The target is a bacterial toxin 35 domain-containing protein from Staphylococcus aureus, possibly just one domain of it.

Target sequence: MQLKHMKKATQTAIKTKSFGKVLPSVANLGVNKRKHILASKHNWNKVTKNNWKDVSKVMSHVMRYGKQSRYKKSAYQKTLVMSGRTVVITYTRKNGNIYISNGWVK

The binder is a nanobody of 122 residues, with three variable loops, CDR1 to CDR3, on a supporting framework.

Starting sequence: EVQLQASGGGFVQPGGSLRLSCAASGSDVQIGNVGWFRQAPGKEREFVSAILEDEGYHSYYADSVKGRFTISRDNSKNTVYLQMNSLRAEDTATYYCAPLEGFDGILFVLYWGQGTQVTVSS

The predicted pose of the binder on its target:
């Protein structure tokens, strides 16, 4: 682990103890991934309006408060029940960083 | 909803030791990155130590606690520990553990739970 990473993380962890609604890992997803996540097959309309503004807030809420477990070989998921439905967000971890892969409503 | 809970605080004399625990609810929950923070009365909450998940686990410490505190993880108990040795009066604070998530090399606290009081006094 790089010394630069830890120095930066320590400073930022203190500074960012009060987060906004949308997490940086969700807010910075690119256009193609947003389109994939918003596909009708992912059923976001069961828990929120199917647009990026509203879906990104739900995704961020699940990343904050959801239950982490293993999803596949090297991936993770967070799950949370909302409006009677399970919301799933999948991601990978590297060097303390989160890389969102997908999200959907069961 | 998952919550991390800090426990194990207490009263100790200078030079003494305490071990704090940070446990997640639920037996099927995997703890990701965890940080310990502390807040003394009238002061801002400050970073103490972190254990980051990266193909293994890596530990980090604030300069004020290096050599005295050790963070560790027991996956079988779904618990992170902070072993505090050679305690000093200035270590007196409420201690919090919090889940951390990283983006672009920066760690963010996801939420705060209840803290546990550590008091170091003669």
């Amino acid at each position: 682990m790089q010394l630069k990473h830890m120095k930066k993380a320590t400073q930022t962890a203190i500074k960012t103890k009060s987060f906004g609604k949308v997490l940086p890992s969700v807010a910075n997803l690119g256009v193609n991934k947003r389109k994939h996540i918003l596909a009708s097959k992912h059923n976001w309309n069961k828990v929120t309006k199917n647009n990026w503004k509203d879906v990104s807030k739900v995704m961020s809420h699940v990343m904050r408060y959801g239950k982490q477990s293993r999803y596949k070989k090297s991936a993770y998921q967070k799950t949370l029940v909302m409006s009677g439905r399970t919301v799933v967000i999948t991601y990978t971890r590297k060097n303390g960083n989160i890389y969102i892969s997908n999200g959907w409503v069961k | 909803e998952v919550q991390l809970q800090a426990s194990g605080g207490g009263f100790v004399q200078p030079g003494g030791s305490l071990r704090l625990s940070c446990a997640a609810s639920g037996s099927d929950v995997q703890i990701g990155n965890v940080g310990w923070f502390r807040q003394a009365p009238g002061k801002e909450r400050e970073f103490v130590s972190a254990i980051l998940e990266d193909e293994g686990y890596h530990s980090y410490y604030a300069d004020s606690v290096k050599g005295r505190f050790t963070i560790s993880r027991d996956n079988s108990k779904n618990t992170v520990y902070l072993q505090m040795n050679s305690l000093r009066a200035e270590d007196t604070a409420t201690y919090y553990c919090a889940p951390l998530e990283g983006f672009d090399g920066i760690l963010f606290v996801l939420y705060w739970g209840q803290g546990t009081q550590v008091t170091v006094s003669s």

Both chains are numbered sequentially, without an antibody numbering scheme. The site on the target combines helical surfaces (L3 to I14, P24 to N28, H61 to Y65) with strand residues such as K67, Q68, R93, N97 and I98, and a loop containing N95 and G96.

All structures here are computer models, and every effect on binding is predicted by scoring their interfaces, not measured. Each step makes substitutions in the nanobody and is compared with the parent sequence, the best design up to that point.

## Step 1: Position 104

Problem: What follows from D104→T in CDR3?

Solution: A large predicted loss. D104 hydrogen-bonds through its backbone to the target's N97, whereas the threonine variant has no reliable placement. Threonine keeps the backbone atoms, so its branching or lack of charge may disturb the loop's shape.

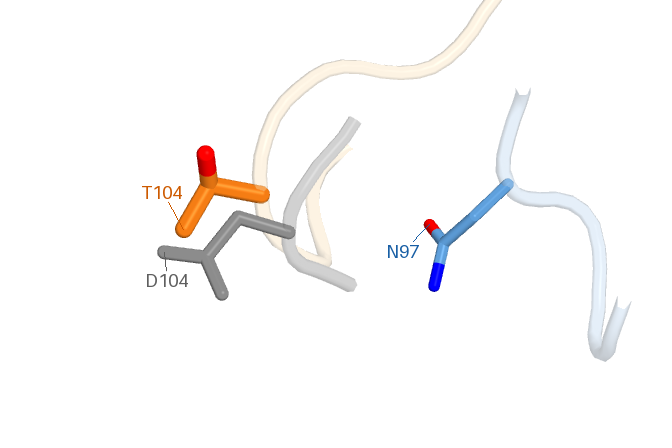
D104→T is overlaid on the parent pose near target N97, with the old side chain gray, the new one orange and the target blue. Here and below, any dashes link polar atoms that lie close in one sampled model; the discussion ignores those that don't recur across predictions.

## Step 2: Position 108

Problem: How does the design respond to F108→T in CDR3?

Solution: It is essentially level by the score, and the parent stays. F108 packs against target T16, F19 and P24, while the smaller threonine only grazes K15, L23 and P24. Binder E1 and V2 also lose contacts with target Y65, and binder D28 loses its salt bridge to K67. These losses leave the tie unexplained.

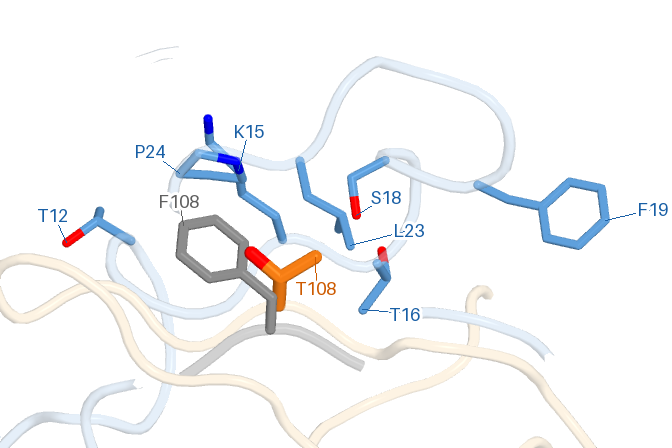
F108→T is shown with target K15, T16, F19, L23 and P24.

## Step 3: Valine at 108

Problem: And F108→V at the same CDR3 position?

Solution: Predicted binding is weaker. The ring that rests on target T16, F19 and P24 is gone, and the variant cannot be placed with confidence. Size alone is no explanation, since the similarly sized threonine is tolerated.

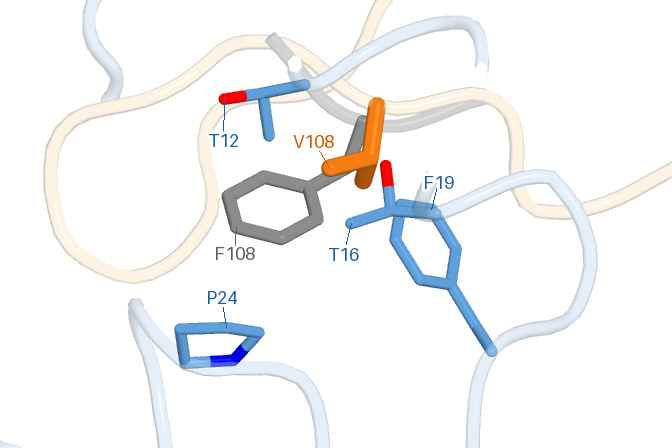
F108→V is overlaid on the parent pose beside target T12, T16, F19 and P24.

## Step 4: Positions 30, 33 and 108

Problem: What comes of Q30→Y and N33→Q in CDR1, with F108→Y in CDR3?

Solution: The variant is superior by the score and becomes the parent sequence. Q30 only brushes target Q68, S69, R70 and Y76, whereas Y30 packs on Q68. N33 scarcely reaches target R93 and G96, but the longer Q33 packs on G96 and hydrogen-bonds to its backbone. Y108 retains target F19 and P24, though not T16, and binder Y60 gains a contact with K7. Firmer CDR1 contacts plausibly help, but this step cannot divide the credit.

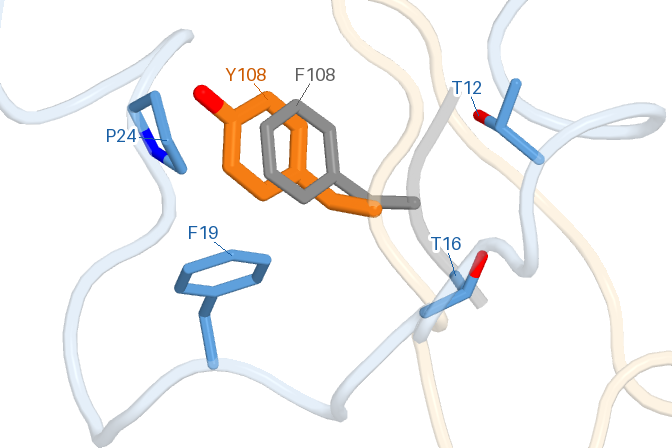
F108→Y is shown among target T12, T16, F19 and P24.

## Step 5: Positions 54, 55 and 103

Problem: How do D54→W and E55→D in CDR2 fare alongside F103→H in CDR3?

Solution: Predicted binding is much weaker, with no dependable pose. In the parent, D54 lies against target L3 and N95, and E55 grazes N95. F103 packs on target P24, S25 and N28, with a backbone hydrogen bond to N97. Tryptophan may crowd its neighbors, or the more polar histidine may replace that packing poorly.

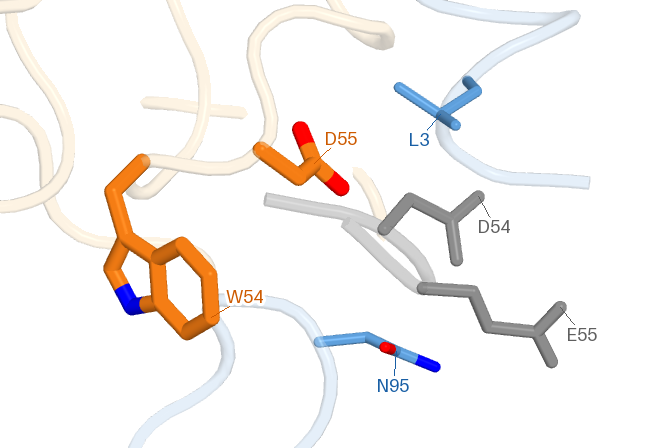
D54→W and E55→D are overlaid on the parent pose near target L3 and N95.

## Step 6: Positions 54, 102 and 104

Problem: What about D54→G in CDR2, with G102→F and D104→A in CDR3?

Solution: The set is expected to reduce affinity sharply, and its placement is uncertain. G102 makes backbone-to-backbone hydrogen bonds with target G96 and I98, a close approach that may leave no room for a ring. The side chains of D54, against target L3 and N95, and D104, here just touching N97, are also cut back.

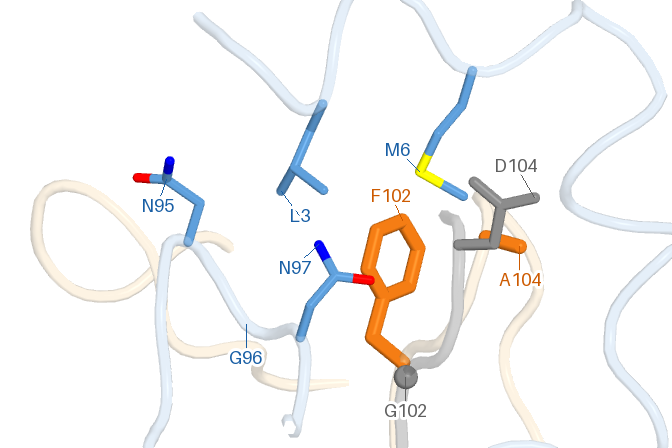
G102→F and D104→A are shown with target N95, G96 and N97.

## Step 7: Positions 53, 103 and 110

Problem: Where does E53→I in CDR2 lead, combined with F103→V and L110→D in CDR3?

Solution: To a large predicted loss and no convincing complex. Isoleucine cannot reproduce E53's salt bridge with target R93, valine offers less surface than F103 to P24, S25 and N28, and aspartate puts a charge where L110 packs on R64. Any of these could contribute.

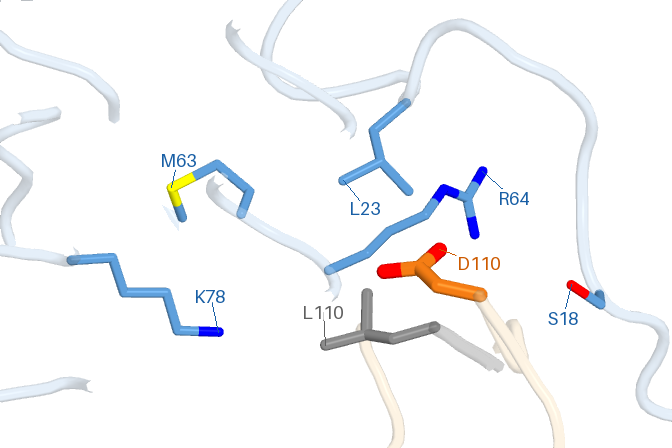
L110→D is overlaid on the parent pose near target L23, M63, R64 and K78.

## Step 8: Positions 28, 54 and 108

Problem: What is the effect of D28→F in CDR1, D54→P in CDR2 and Y108→F in CDR3?

Solution: The variant is far inferior by the score and lacks a trustworthy pose. D28's salt bridge to target K67 becomes impossible, and proline constrains the backbone beside target L3 and N95. Phenylalanine at 108 already packs on target F19 and P24 in the starting design, making it the less likely cause.

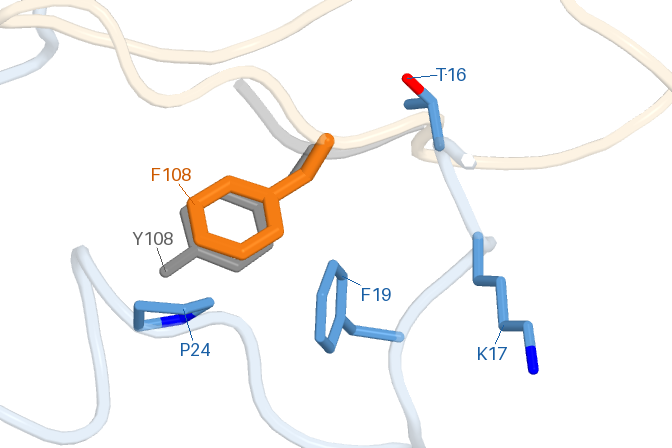
Y108→F is overlaid on the parent pose beside target T16, F19 and P24.

## Step 9: Position 101

Problem: What does E101→T do in CDR3?

Solution: Predicted binding falls steeply. E101 packs on target I98, and with threonine no clear binding mode emerges. A short, branched, neutral side chain may lack the reach or charge that this position needs.

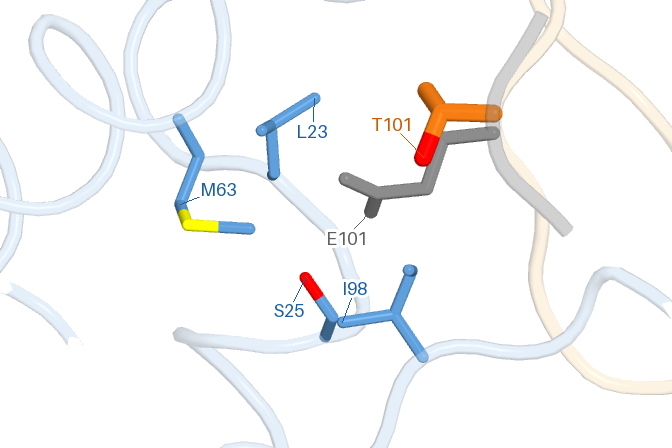
E101→T is overlaid on the parent pose near target L23, S25, M63 and I98.

## Step 10: Positions 29, 53 and 111

Problem: How do V29→S in CDR1, E53→R in CDR2 and Y111→S in CDR3 perform together?

Solution: They bring a heavy predicted loss, leaving the pose unresolved. Arginine puts a positive charge where E53 pairs with target R93, which could cause repulsion. The serines also strip away surface that V29 lays on target K67 and Y111 on R64 and Y65.

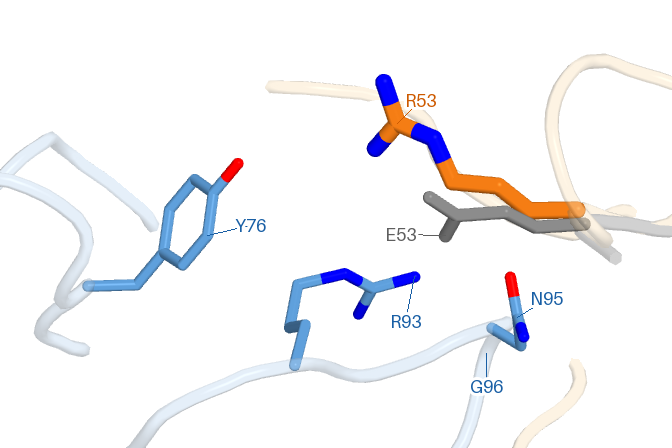
E53→R is overlaid on the parent pose near target Y76, R93, N95 and G96.

## Step 11: Positions 53, 103 and 110

Problem: What happens with E53→Y in CDR2, plus F103→S and L110→W in CDR3?

Solution: Affinity is expected to drop greatly, and the model finds no secure placement. The charge facing target R93 disappears, as does the ring on P24, S25 and N28. Tryptophan may also be too bulky where L110 meets target R64, but the effects cannot be separated.

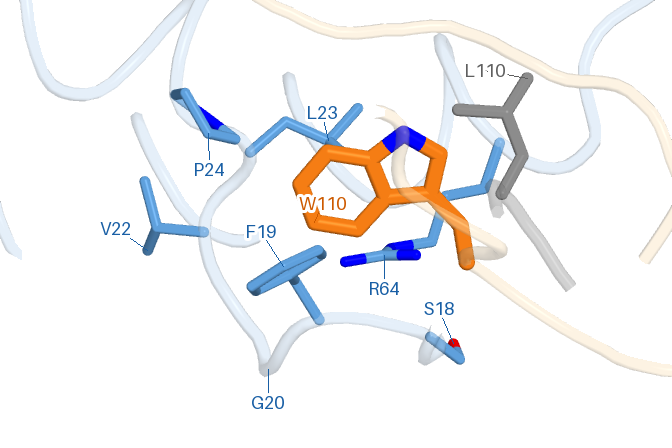
L110→W is overlaid on the parent pose beside target F19, L23, P24 and R64.

## Step 12: Positions 30, 105 and 109

Problem: How does Y30→L in CDR1 fare with G105→A and V109→Y in CDR3?

Solution: By the score it is far inferior, with no reliable pose. In the parent, Y30 packs on target Q68, G105 grazes N97, and V109 packs on T16. The larger CDR3 side chains may distort the loop, or leucine may cover Q68 less well than a flat ring.

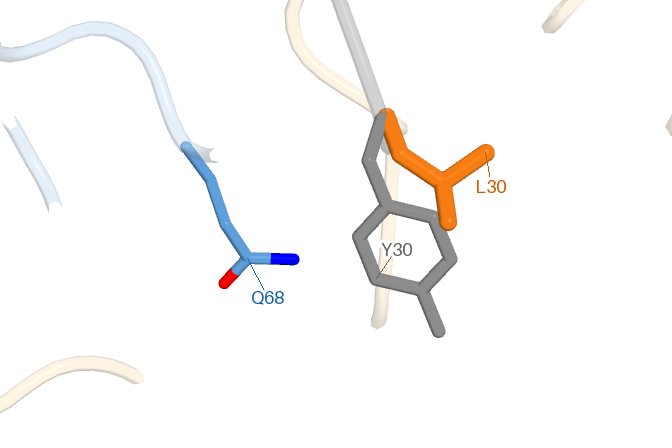
Y30→L is overlaid on the parent pose next to target Q68.

## Step 13: Positions 54, 102 and 103

Problem: What results from D54→M in CDR2, with G102→I and F103→Q in CDR3?

Solution: Predicted binding is far weaker, and the complex is poorly defined. Branched isoleucine could obstruct G102's backbone pairing with target G96 and I98. Glutamine also replaces the ring on target P24, S25 and N28, and methionine removes the charge beside L3 and N95, so no single cause stands out.

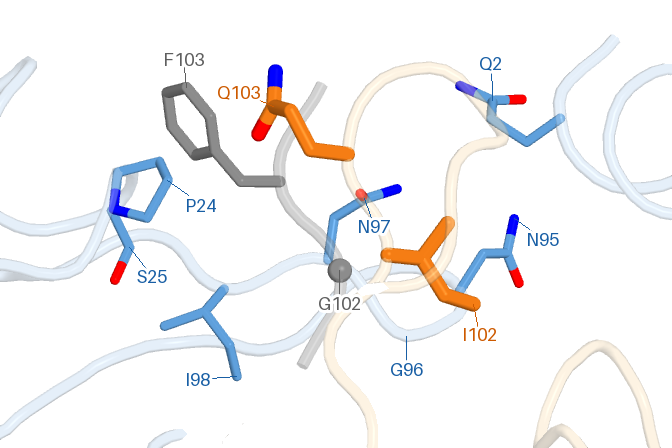
G102→I and F103→Q are overlaid on the parent pose near target P24, S25, G96, N97 and I98.

## Step 14: Position 52

Problem: What does L52→V in CDR2 change?

Solution: It is expected to enhance affinity, and it joins the parent sequence. L52 packs on target M6, which the shorter valine hardly reaches. The pose shifts, and binder V29 loses its packing on target K67. Lost contacts do not account for a gain; perhaps the smaller side chain lets the nanobody settle more comfortably.

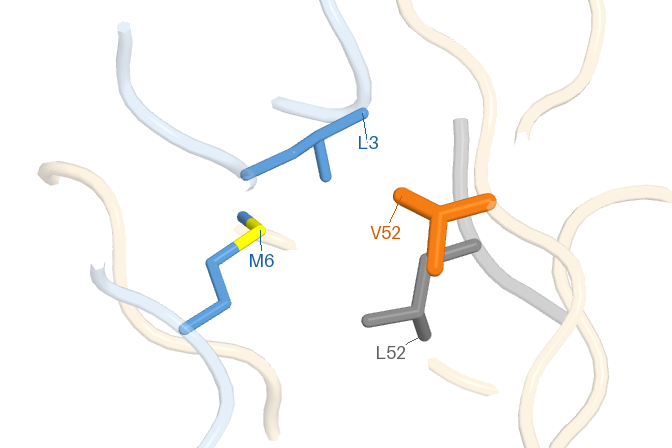
L52→V is shown with target L3 and M6.

## Step 15: Position 110

Problem: What does L110→D in CDR3 do on its own?

Solution: It gives a large predicted loss and no credible pose. L110 now packs on target L23 and R64, and its backbone hydrogen-bonds to R64. An acid near arginine might look attractive, but leucine's nonpolar surface probably suits L23 and the hydrocarbon stem of R64 better.

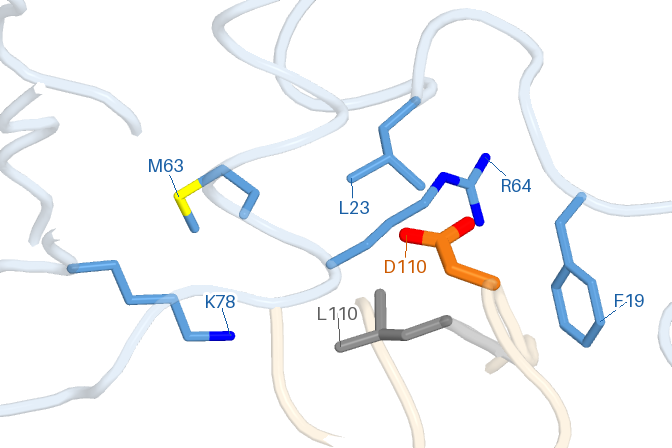
L110→D is overlaid on the parent pose among target F19, L23, M63, R64 and K78.

## Step 16: Position 33

Problem: What follows from Q33→N, restoring the starting residue in CDR1?

Solution: The variant is inferior by the score. Q33 packs on target G96 and hydrogen-bonds to its backbone, while asparagine only skims R93 and G96. Both carry an amide, so glutamine's extra methylene probably supplies the necessary reach. This isolates a benefit of one substitution from step 4.

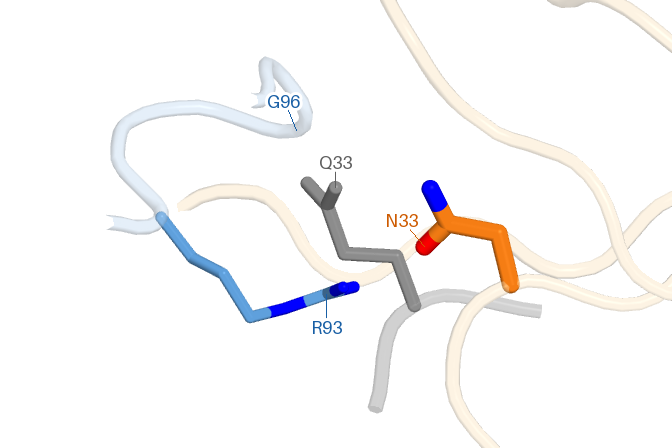
Q33→N is shown with target R93 and G96.

## Step 17: Positions 53, 101 and 105

Problem: How do E53→D in CDR2 and E101→D and G105→N in CDR3 turn out?

Solution: Predicted binding weakens greatly, and no pose is well supported. In this parent, E53 pairs with target R93, E101 hydrogen-bonds to S25 and packs on I98, and G105's backbone bonds to N97. The aspartates keep the charge but may fall short of their partners, and asparagine may restrict the loop.

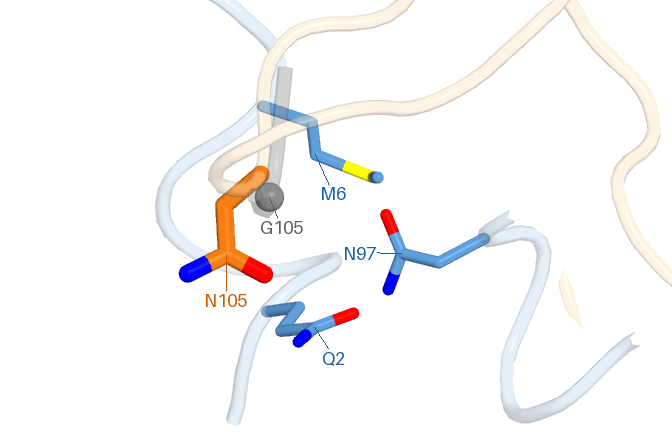
G105→N is overlaid on the parent pose near target Q2, M6 and N97.

## Step 18: Positions 103, 104 and 111

Problem: What is the outcome of F103→W, D104→I and Y111→F, all in CDR3?

Solution: A steep predicted loss, with the placement in doubt. Tryptophan enlarges the ring on target P24, S25 and N28, and phenylalanine drops the hydroxyl from the ring on R64 and Y65. Isoleucine, like threonine in step 1, adds branching and removes charge where D104's backbone bonds to target N97. That resemblance is suggestive, but it isolates nothing.

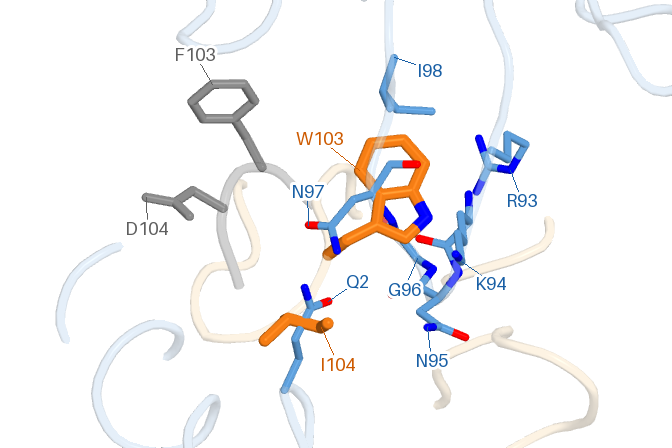
F103→W and D104→I are overlaid on the parent pose near target R93, N95, G96, N97 and I98.

## Step 19: Position 102

Problem: What about G102→S alone in CDR3?

Solution: Serine is expected to reduce affinity greatly. G102 pairs backbone to backbone with target G96 and I98. S102 keeps the I98 pairing, hydrogen-bonds to the G96 backbone and packs on G96 and N97, but binder Q33 loses its packing on G96. These contacts hardly explain so large a drop; even a small side chain may strain a loop shape suited to glycine.

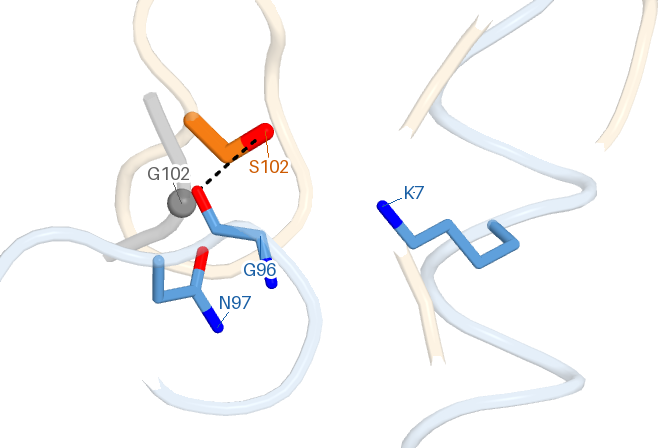
G102→S is shown with target K7, G96 and N97.

## The resulting design

The best design is the one from step 14, carrying Q30→Y, N33→Q, L52→V and F108→Y. It is far superior to the start by the score, and its modelled interface is moderately confident.

Final sequence: EVQLQASGGGFVQPGGSLRLSCAASGSDVYIGQVGWFRQAPGKEREFVSAIVEDEGYHSYYADSVKGRFTISRDNSKNTVYLQMNSLRAEDTATYYCAPLEGFDGILYVLYWGQGTQVTVSS

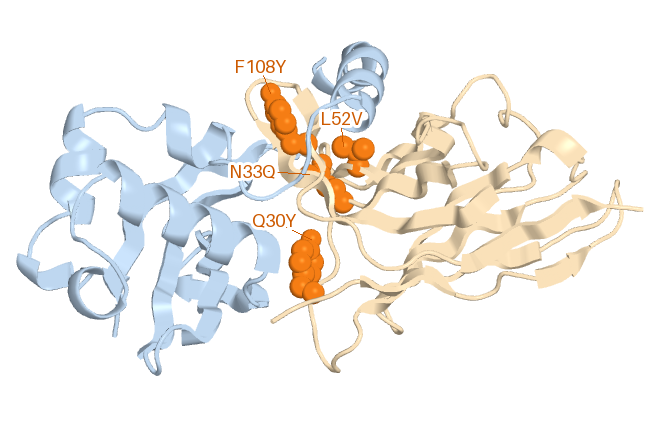
The final complex is shown with the target pale blue, the binder pale orange and the substituted side chains as orange spheres.

## What this target wants

The predictions favor a CDR3 whose backbone, from 102 to 105, hydrogen-bonds along target G96, N97 and I98. Single substitutions support keeping glycine at binder position 102, aspartate at 104, glutamate at 101 for target S25 and I98, and leucine at 110 for target L23 and R64. They also favor glutamine at 33, long enough to reach the target's G96 backbone, and valine over leucine at 52.

Evidence from combined substitutions is less direct. It favors binder E53 opposite target R93, G105 beside N97, and aromatic rings at 103 (phenylalanine on P24, S25 and N28), 111 (tyrosine on R64 and Y65) and 30 (tyrosine on Q68). Binder Y108 rests on target P24, although a ring at that position does not appear essential. The framework adds untested contacts, including binder F37 and F47 on target I14, and E1 and V2 on Y65.

The predictions argue against adding a side chain at 102, putting short branched residues at 101 or 104, placing an acid at 110, or shortening the amide at 33.